# Minibinder mutations against an EthD domain-containing protein

The target is an EthD domain-containing protein from Pseudonocardiaceae.

Target sequence: MYKWNEFLTRRADFTPEQFSEYWTNVHAPLVMSVPGVRKHAIRYVQQHNTGLVPEGVPAAPYDGVVEVWFESMETFQAIADSENWDAALKDVDNFADTSKTVVLITTEEVVYEQ

Starting binder sequence: QSELEKEFKKLLREFRDLVFELEEEDEENGGGGEEIKEILEFVKEVVKEYNELKATKSSIKSFKEILAKMRAKLAEARAAAQ

In silico complex, binder last:
């Protein structure tokens, strides 16, 4: 199982609130219109930057993190091959500065669970 | 203005929830994609219009007109989903 971690920076003309509202209420339903996403995404989470940072800790230069769990790189390719994927990808430019977007694909090891 | 923004956010969430319902039904039954696309294009347009009105310090009347358009579209879309 893999996790897609995509780090987003808001458009220069957006406030953090405008970024979060568009992302959740406009972009998310467009992403969910991609058949491969509904079929293969195990979990889809939007992490919204709160702006809360401990004293002396540098703030991350991102407004949000896309988190998507999927089974394999083959299932990711099936998502990317789906109808509406290109429209969903293009829509990111409407709320984020895509020149600053970076991606980290991870596997996870559960070290502790309450 | 605060009340207008609160209603705008509420309406956006209602559109989102409706689209999620339609997407779930469409996946099972197929054939609903054009209605979903129409709603999403409408939502994109009203968000752009709303943000432009905020940026230009537009009148309360202009904001109310967008909200009325959103309420009307939502009612229409809910009726079609019956």
């Amino acid at each position: 199982m893999y996790k897609w971690n995509e780090f987003l920076t808001r458009r220069a003309d957006f406030t953090p609130e405008q970024f979060s509202e568009y992302w959740t209420n406009v972009h998310a339903p467009l992403v969910m219109s991609v058949p491969g996403v509904r079929k293969h995404a195990i979990r889809y989470v939007q992490q919204h930057n709160t702006g809360l940072v401990p004293e002396g800790v540098p703030a991350a230069p991102y407004d949000g993190v896309v988190e998507v769990w999927f089974e394999s790189m083959e299932t990711f390719q099936a998502i990317a091959d789906s109808e509406n994927w290109d429209a969903a990808l293009k829509d990111v430019d409407n709320f984020a500065d895509t020149s600053k977007t970076v991606v980290l694909i991870t596997t996870e090891e559960v070290v502790y669970e309450q | 203005q605060s009340e207008l923004e609160k209603e705008f956010k509420k309406l956006l969430r209602e559109f989102r929830d409706l689209v999620f319902e339609l997407e779930e039904e469409d996946e099972e039954n197929g054939g609903g994609g054009e209605e979903i696309k129409e709603i999403l294009e409408f939502v994109k347009e009203v968000v752009k219009e709303y943000n432009e009105l905020k940026a230009t310090k537009s009148s309360i009347k202009s904001f109310k007109e967008i909200l009325a358009k959103m309420r009307a579209k939502l009612a229409e879309a809910r009726a079609a989903a019956q």

All structures and binding changes here are computed predictions rather than measurements.

## Trial 1: E27->D, N51->Y and A77->G

Binder E27, in helix 1, forms a salt bridge with target R38. N51, in helix 2, hydrogen-bonds to target Q18, and A77, in helix 3, has no lasting contact. With all three mutations in place, predicted binding falls sharply, and the starting design is kept.

D27 retains the bridge, but the binder sits differently. Y51 lies against target R11, F14 and N94, while binder L40 leaves target P29 and L30. The rearrangement may explain the loss, though no single mutation can be blamed.

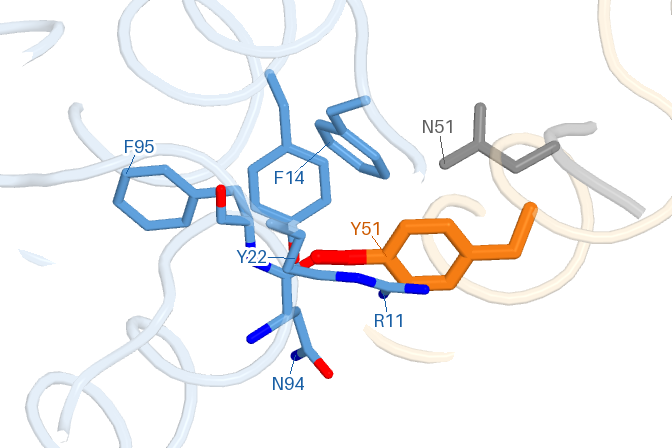
N51->Y near target R11, F14 and N94, with the old binder overlaid on the new pose, the old side chain gray, the new one orange and target residues blue. In every panel, a dashed line is a polar contact in that particular model; the text follows the consensus of the predictions, so the two can differ.

## Trial 2: L40->A

Binder L40, in helix 2, rests against target P29 and L30. Following L40->A, the binder is predicted to bind much more weakly, so leucine stays. A40 touches the same residues, but a methyl group probably covers too little of this nonpolar patch.

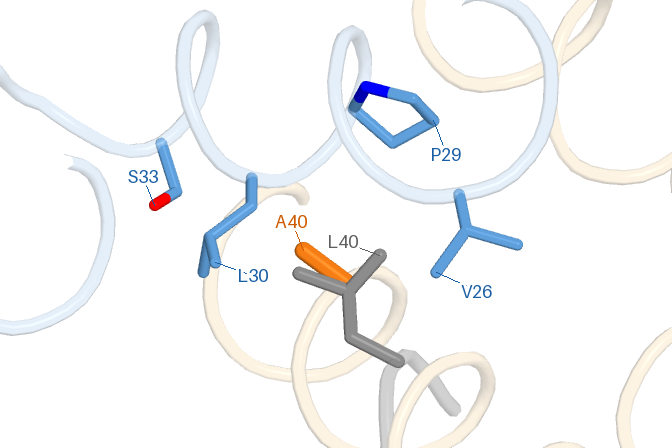
L40->A near target P29 and L30.

## Trial 3: N51->S

Binder N51 hydrogen-bonds to target Q18 through its amide. If the binder is edited by N51->S, it is expected to bind far less strongly, and the mutation is dropped. S51 makes no consistent contact, probably because serine is too short to reach Q18.

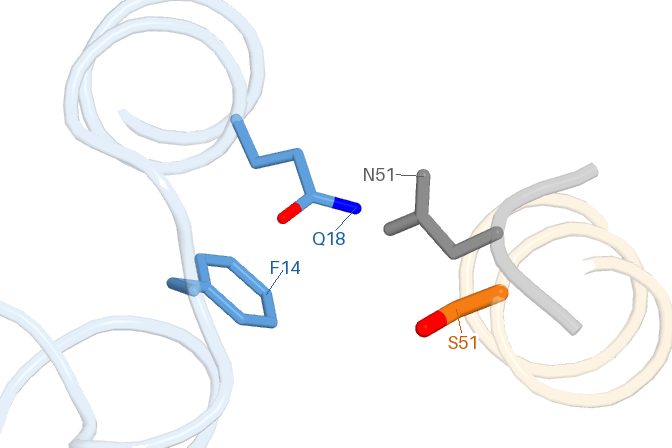
N51->S near target F14 and Q18.

## Trial 4: E23->A

Binder E23, in helix 1, lies against target M32 and S33 and hydrogen-bonds to the S33 backbone. The E23->A variant looks like a worse binder than the best design so far in the prediction, and is set aside.

A23 touches only target R38, and binder R16 and F20 lose target T24 and A28, respectively. Reaching M32 and S33 seems to require a longer side chain.

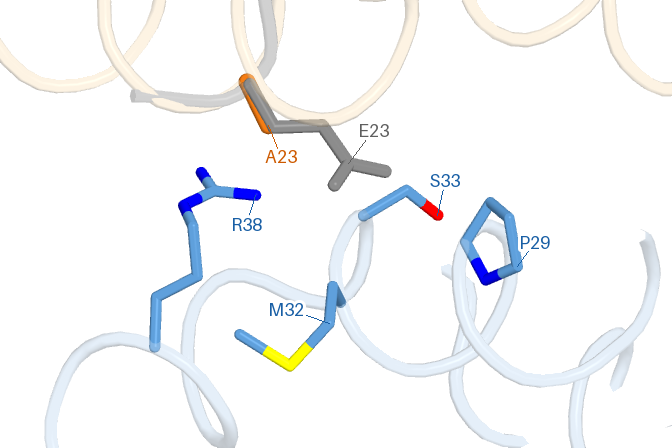
E23->A near target M32, S33 and R38.

## Trial 5: L40->E

Binder L40 covers target P29 and L30. The predicted verdict on L40->E is that binding worsens, so leucine remains. E40 keeps L30 but loses P29. A carboxylate likely suits this nonpolar surface poorly, although glutamate costs less than the smaller alanine does.

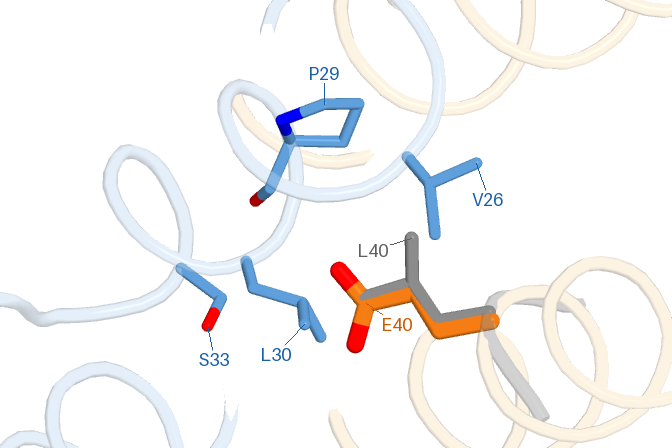
L40->E near target P29 and L30.

## Trial 6: N51->Q

This mutation lengthens binder N51, the hydrogen-bond partner of target Q18, by one methylene. With N51->Q in place, predicted binding drops steeply, and the starting design stands.

Q51 touches Q18 without the hydrogen bond, and binder E5 comes near the like charge of target E21. Serine also loses this bond, which suggests that the placement of the polar group matters.

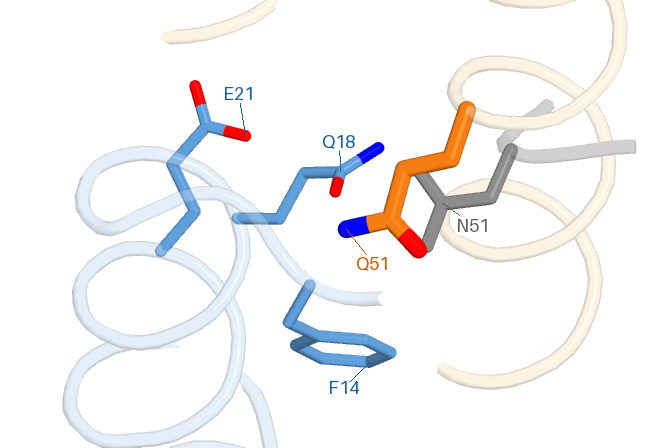
N51->Q near target Q18 and E21.

## Trial 7: K9->I, F20->M and K37->M

In helix 1, binder K9 touches target E17 and E21, forming a salt bridge with E17, and F20 covers target A28, P29 and M32. K37, in helix 2, has no stable partner. Following these mutations, the binder is predicted to bind about as strongly as before, and none is adopted.

I9 keeps only E21, and M20 loses A28. Meanwhile, M37 reaches target L30 and N84, and binder R13 bridges to E21. The gains may offset the losses.

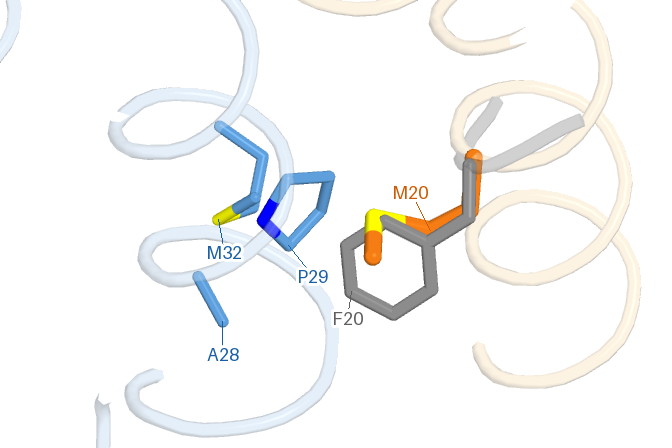
F20->M near target A28, P29 and M32.

## Trial 8: N51->Y

Binder N51, whose only partner is target Q18, now becomes tyrosine with no accompanying mutation. Edited this way, the binder is expected to bind more strongly, and it becomes the best design so far.

Y51 lies against target F14 and Q18 and hydrogen-bonds to the Q18 backbone and to E21. Binder K9 also gains a salt bridge to E21. Tyrosine probably helps by adding aromatic surface while retaining a bond to Q18. The loss in trial 1 therefore seems to involve the other mutations or their combination with Y51.

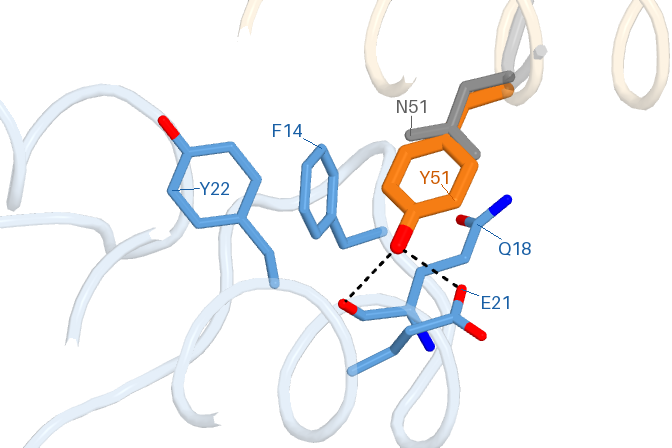
N51->Y near target F14, Q18, E21 and Y22.

## Trial 9: E27->D

Binder E27 pairs with the positive charge of target R38. The E27->D variant looks neither better nor worse than the best design so far in the prediction, so glutamate stays. D27 preserves the salt bridge, and binder D26 also pairs with R38. The flexible arginine apparently accommodates either length of acid.

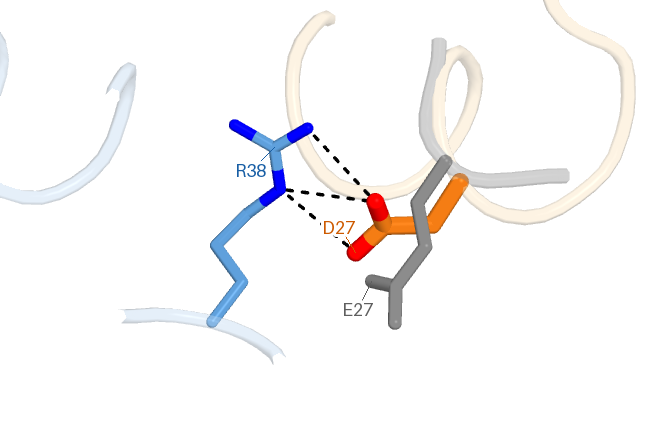
E27->D beside target R38.

## Trial 10: K9->L

Binder K9 now forms salt bridges with target E17 and E21. The computed verdict on K9->L is much worse binding, and lysine is kept.

L9 touches E21 but cannot pair with its charge, and binder Y51 loses its bond to the target Q18 backbone. These acids likely need a positive partner. Isoleucine may be tolerated in trial 7 because binder R13 fills that role there, with other mutations also present.

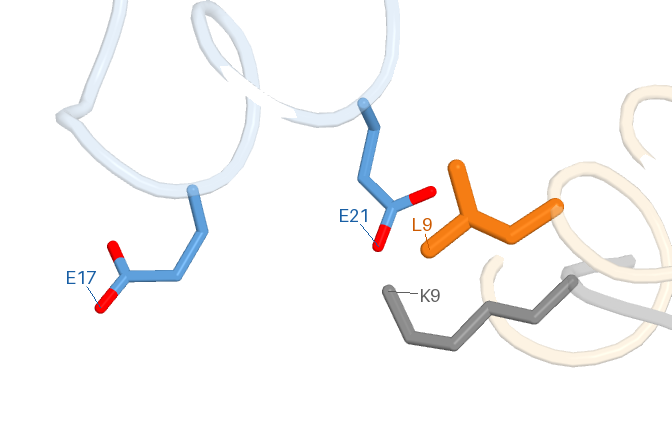
K9->L near target E17 and E21.

## Trial 11: R13->L, E23->D and V47->E

Binder R13 only grazes target N25, E23 meets target M32 and S33, and V47, in helix 2, rests on target Y22 and V26. With the three mutations in place, predicted binding falls heavily, and all are discarded.

The complex cannot be modelled reliably, so the new contacts are unknown. A charge at position 47, facing largely nonpolar residues, is one plausible but untested cause.

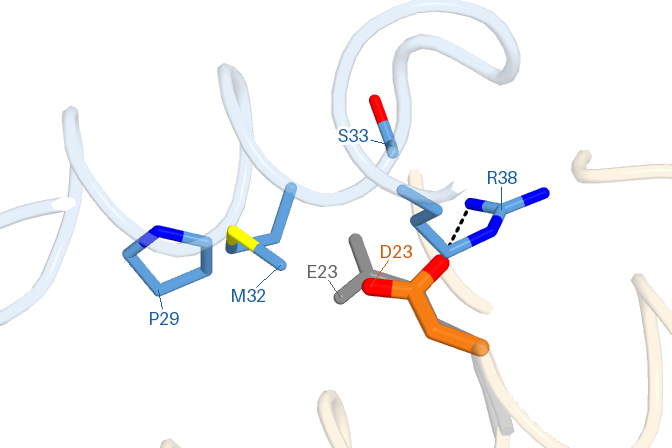
E23->D near target M32, S33 and R38.

## Trial 12: F20->Y

Binder F20 spreads across target A28, P29 and M32. Following F20->Y, the binder is predicted to bind more strongly, and Y20 joins Y51 in the best design so far.

The ring keeps P29 and M32 but loses A28, while binder E23 gains a salt bridge to target R38. That bridge may contribute, but the added hydroxyl has no evident partner, and the contacts do not fully explain the gain.

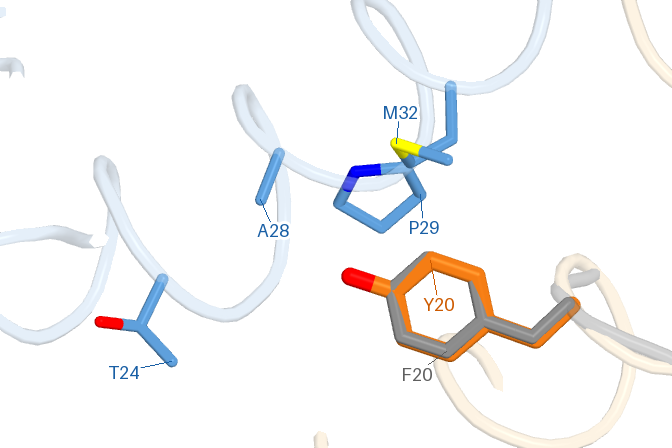
F20->Y near target A28, P29 and M32.

## Trial 13: K9->L

With Y20 present, binder K9 still bridges to target E17 and E21. If this binder is edited by K9->L, it is expected to bind far less strongly, so K9 remains.

As in trial 10, L9 merely touches E21, binder L12 loses E21, and Y51 loses its bond to the target Q18 backbone. The repetition suggests that lysine also helps hold neighboring contacts in place.

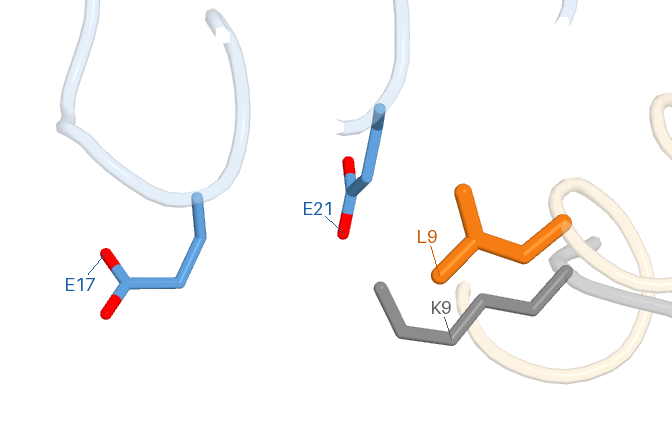
K9->L near target E17 and E21.

## Trial 14: E27->D

In the Y20 design, binder E27 shares target R38 with binder E23. The E27->D variant is predicted to be about level with the best design so far and is not carried forward. D27 holds its salt bridge while E23 loses its own, which weakens that bridge as an explanation for trial 12.

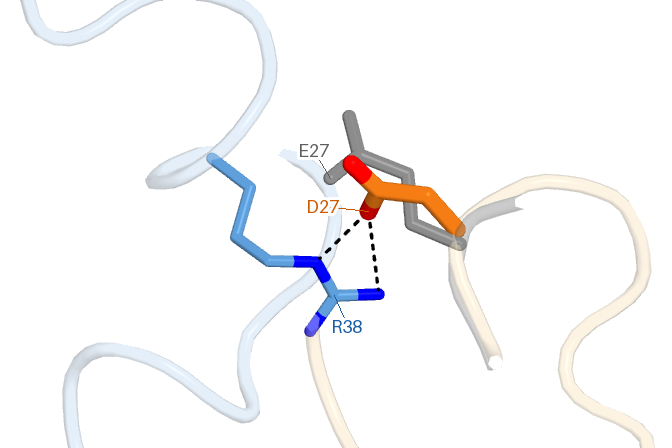
E27->D beside target R38.

## Trial 15: F8->R

Binder F8, in helix 1, makes only slight contact with target E21. The predicted verdict on F8->R is a large loss of binding, so phenylalanine stays.

R8 forms a salt bridge with E21, but binder K9 loses its bridge to that residue and binder R16 leaves target P29. Arginine seems to displace an existing partner, and removing the ring may also disturb the binder's own packing.

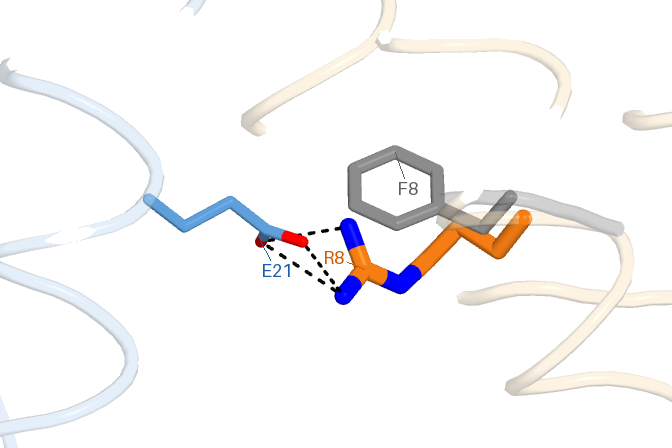
F8->R beside target E21.

## Trial 16: E23->K, K37->D and V47->I

Binder E23 contacts target M32, S33 and R38, K37 now bridges to target E83, and V47 touches target Y22. With these mutations in place, predicted binding falls sharply, and none is kept.

K23 retains only S33, D37 has no regular partner, and I47 meets target E21 instead of Y22. Binder K9 also loses its salt bridges. Both charge reversals turn attraction into potential repulsion, a likely cost, though the individual effects are unresolved.

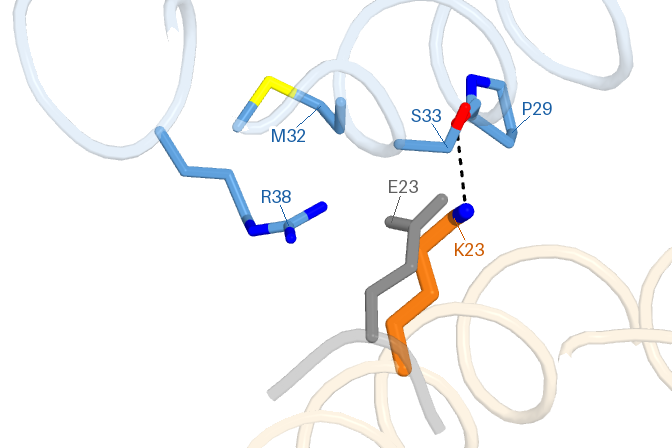
E23->K near target M32, S33 and R38.

## Trial 17: E23->L, V43->M and V47->T

Binder E23 lies against target M32 and S33, bonding to the S33 backbone and bridging to R38. In helix 2, V43 just brushes target V26, and V47 touches target Y22. Following the three mutations, the binder is predicted to bind more strongly, and all enter the best design so far.

L23 keeps M32 and S33 without the polar bonds. M43 settles against V26, and T47 touches both Y22 and V26. Binder L12 also gains V26, and Y51 gains Y22. Closer packing around these target residues is a plausible reason, but the credit belongs to the set.

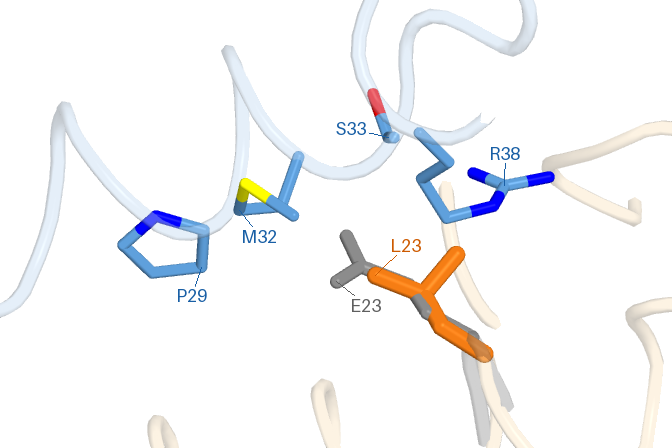
E23->L near target M32, S33 and R38.

## Trial 18: F15->S, S59->P and K61->E

Binder F15 in helix 1, S59 in a loop and K61 in helix 3 all lack persistent target contacts. If the binder carries these mutations, it is expected to bind about as strongly, and the design is left unchanged. The replacements also stay clear of the target, which probably explains the level result.

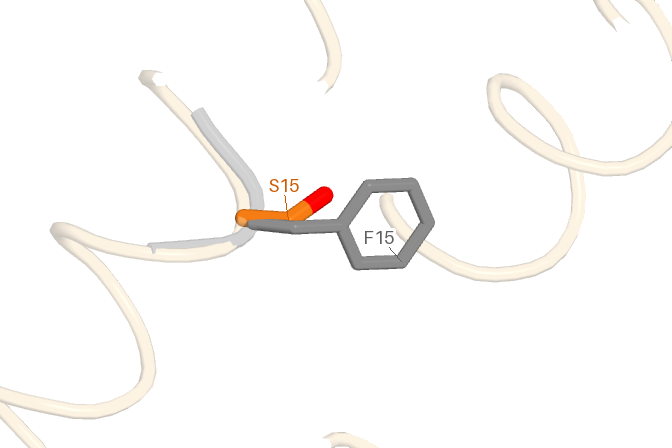
F15->S, with no target residue close enough to be drawn.

## Trial 19: L12->F, R13->Q and K44->I

Binder L12, in helix 1, sits against target E21, N25 and V26. R13 skims target N25, and K44, in helix 2, lightly touches target Y22, V26, D91 and N94. This variant looks like a far worse binder than the best design so far in the prediction, and is dropped.

F12 keeps the same partners, Q13 has none, and I44 rests against V26. The larger ring may crowd the interface, but the contacts give no clear explanation.

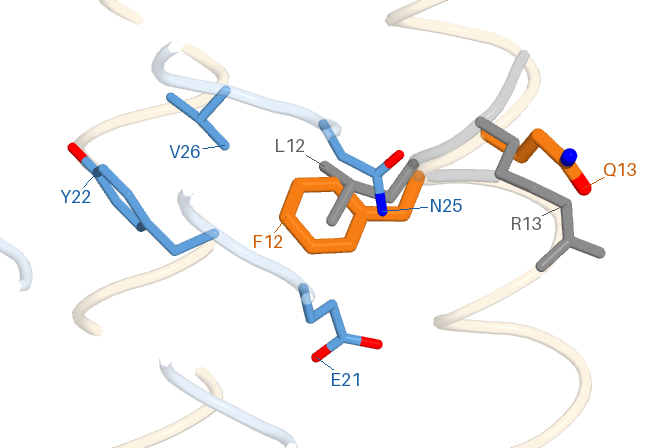
L12->F and R13->Q near target E21, N25 and V26.

## The final design

The best design overall comes from trial 17 and carries F20->Y, E23->L, V43->M, V47->T and N51->Y. Its interface is modelled with confidence, and its predicted binding is far better than that of the starting design.

Final binder sequence: QSELEKEFKKLLREFRDLVYELLEEDEENGGGGEEIKEILEFMKEVTKEYYELKATKSSIKSFKEILAKMRAKLAEARAAAQ

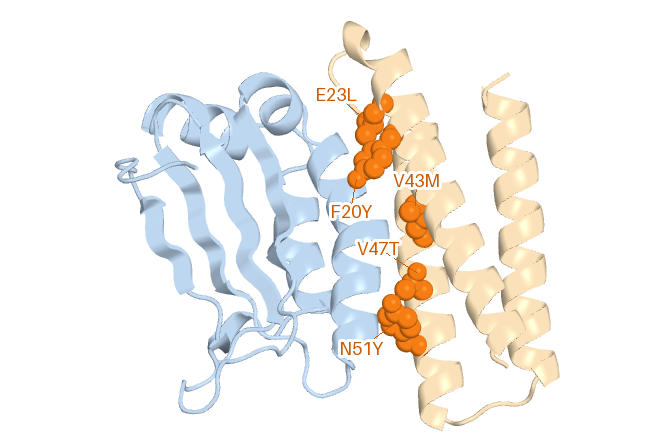
The final complex, with the target pale blue, the binder pale orange and side chains that differ from the start as orange spheres.

## What this target wants from a binder

The predictions favor two binder helices covering the target's helical surface from E17 to S33. At one end, they favor tyrosine at binder position 51, combining ring contact with target F14, Q18 and Y22 with hydrogen bonds to Q18 and E21. They also favor lysine at position 9, opposite target E17 and E21.

Along the middle, the favored side chains are uncharged. Binder L12, M43 and T47 surround target V26, L40 covers target P29 and L30, Y20 covers P29 and M32, and L23 reaches M32 and S33. The support for L23, M43 and T47 applies only to the three together. At the far end, facing target R38, either acid serves at position 27.

The predictions disfavor alanine at binder positions 23 and 40, glutamate at 40, serine or glutamine at 51, leucine at 9 and arginine at 8. Reversing the charges that face target R38 and E83 also looks unfavorable, though it is tested only in combination.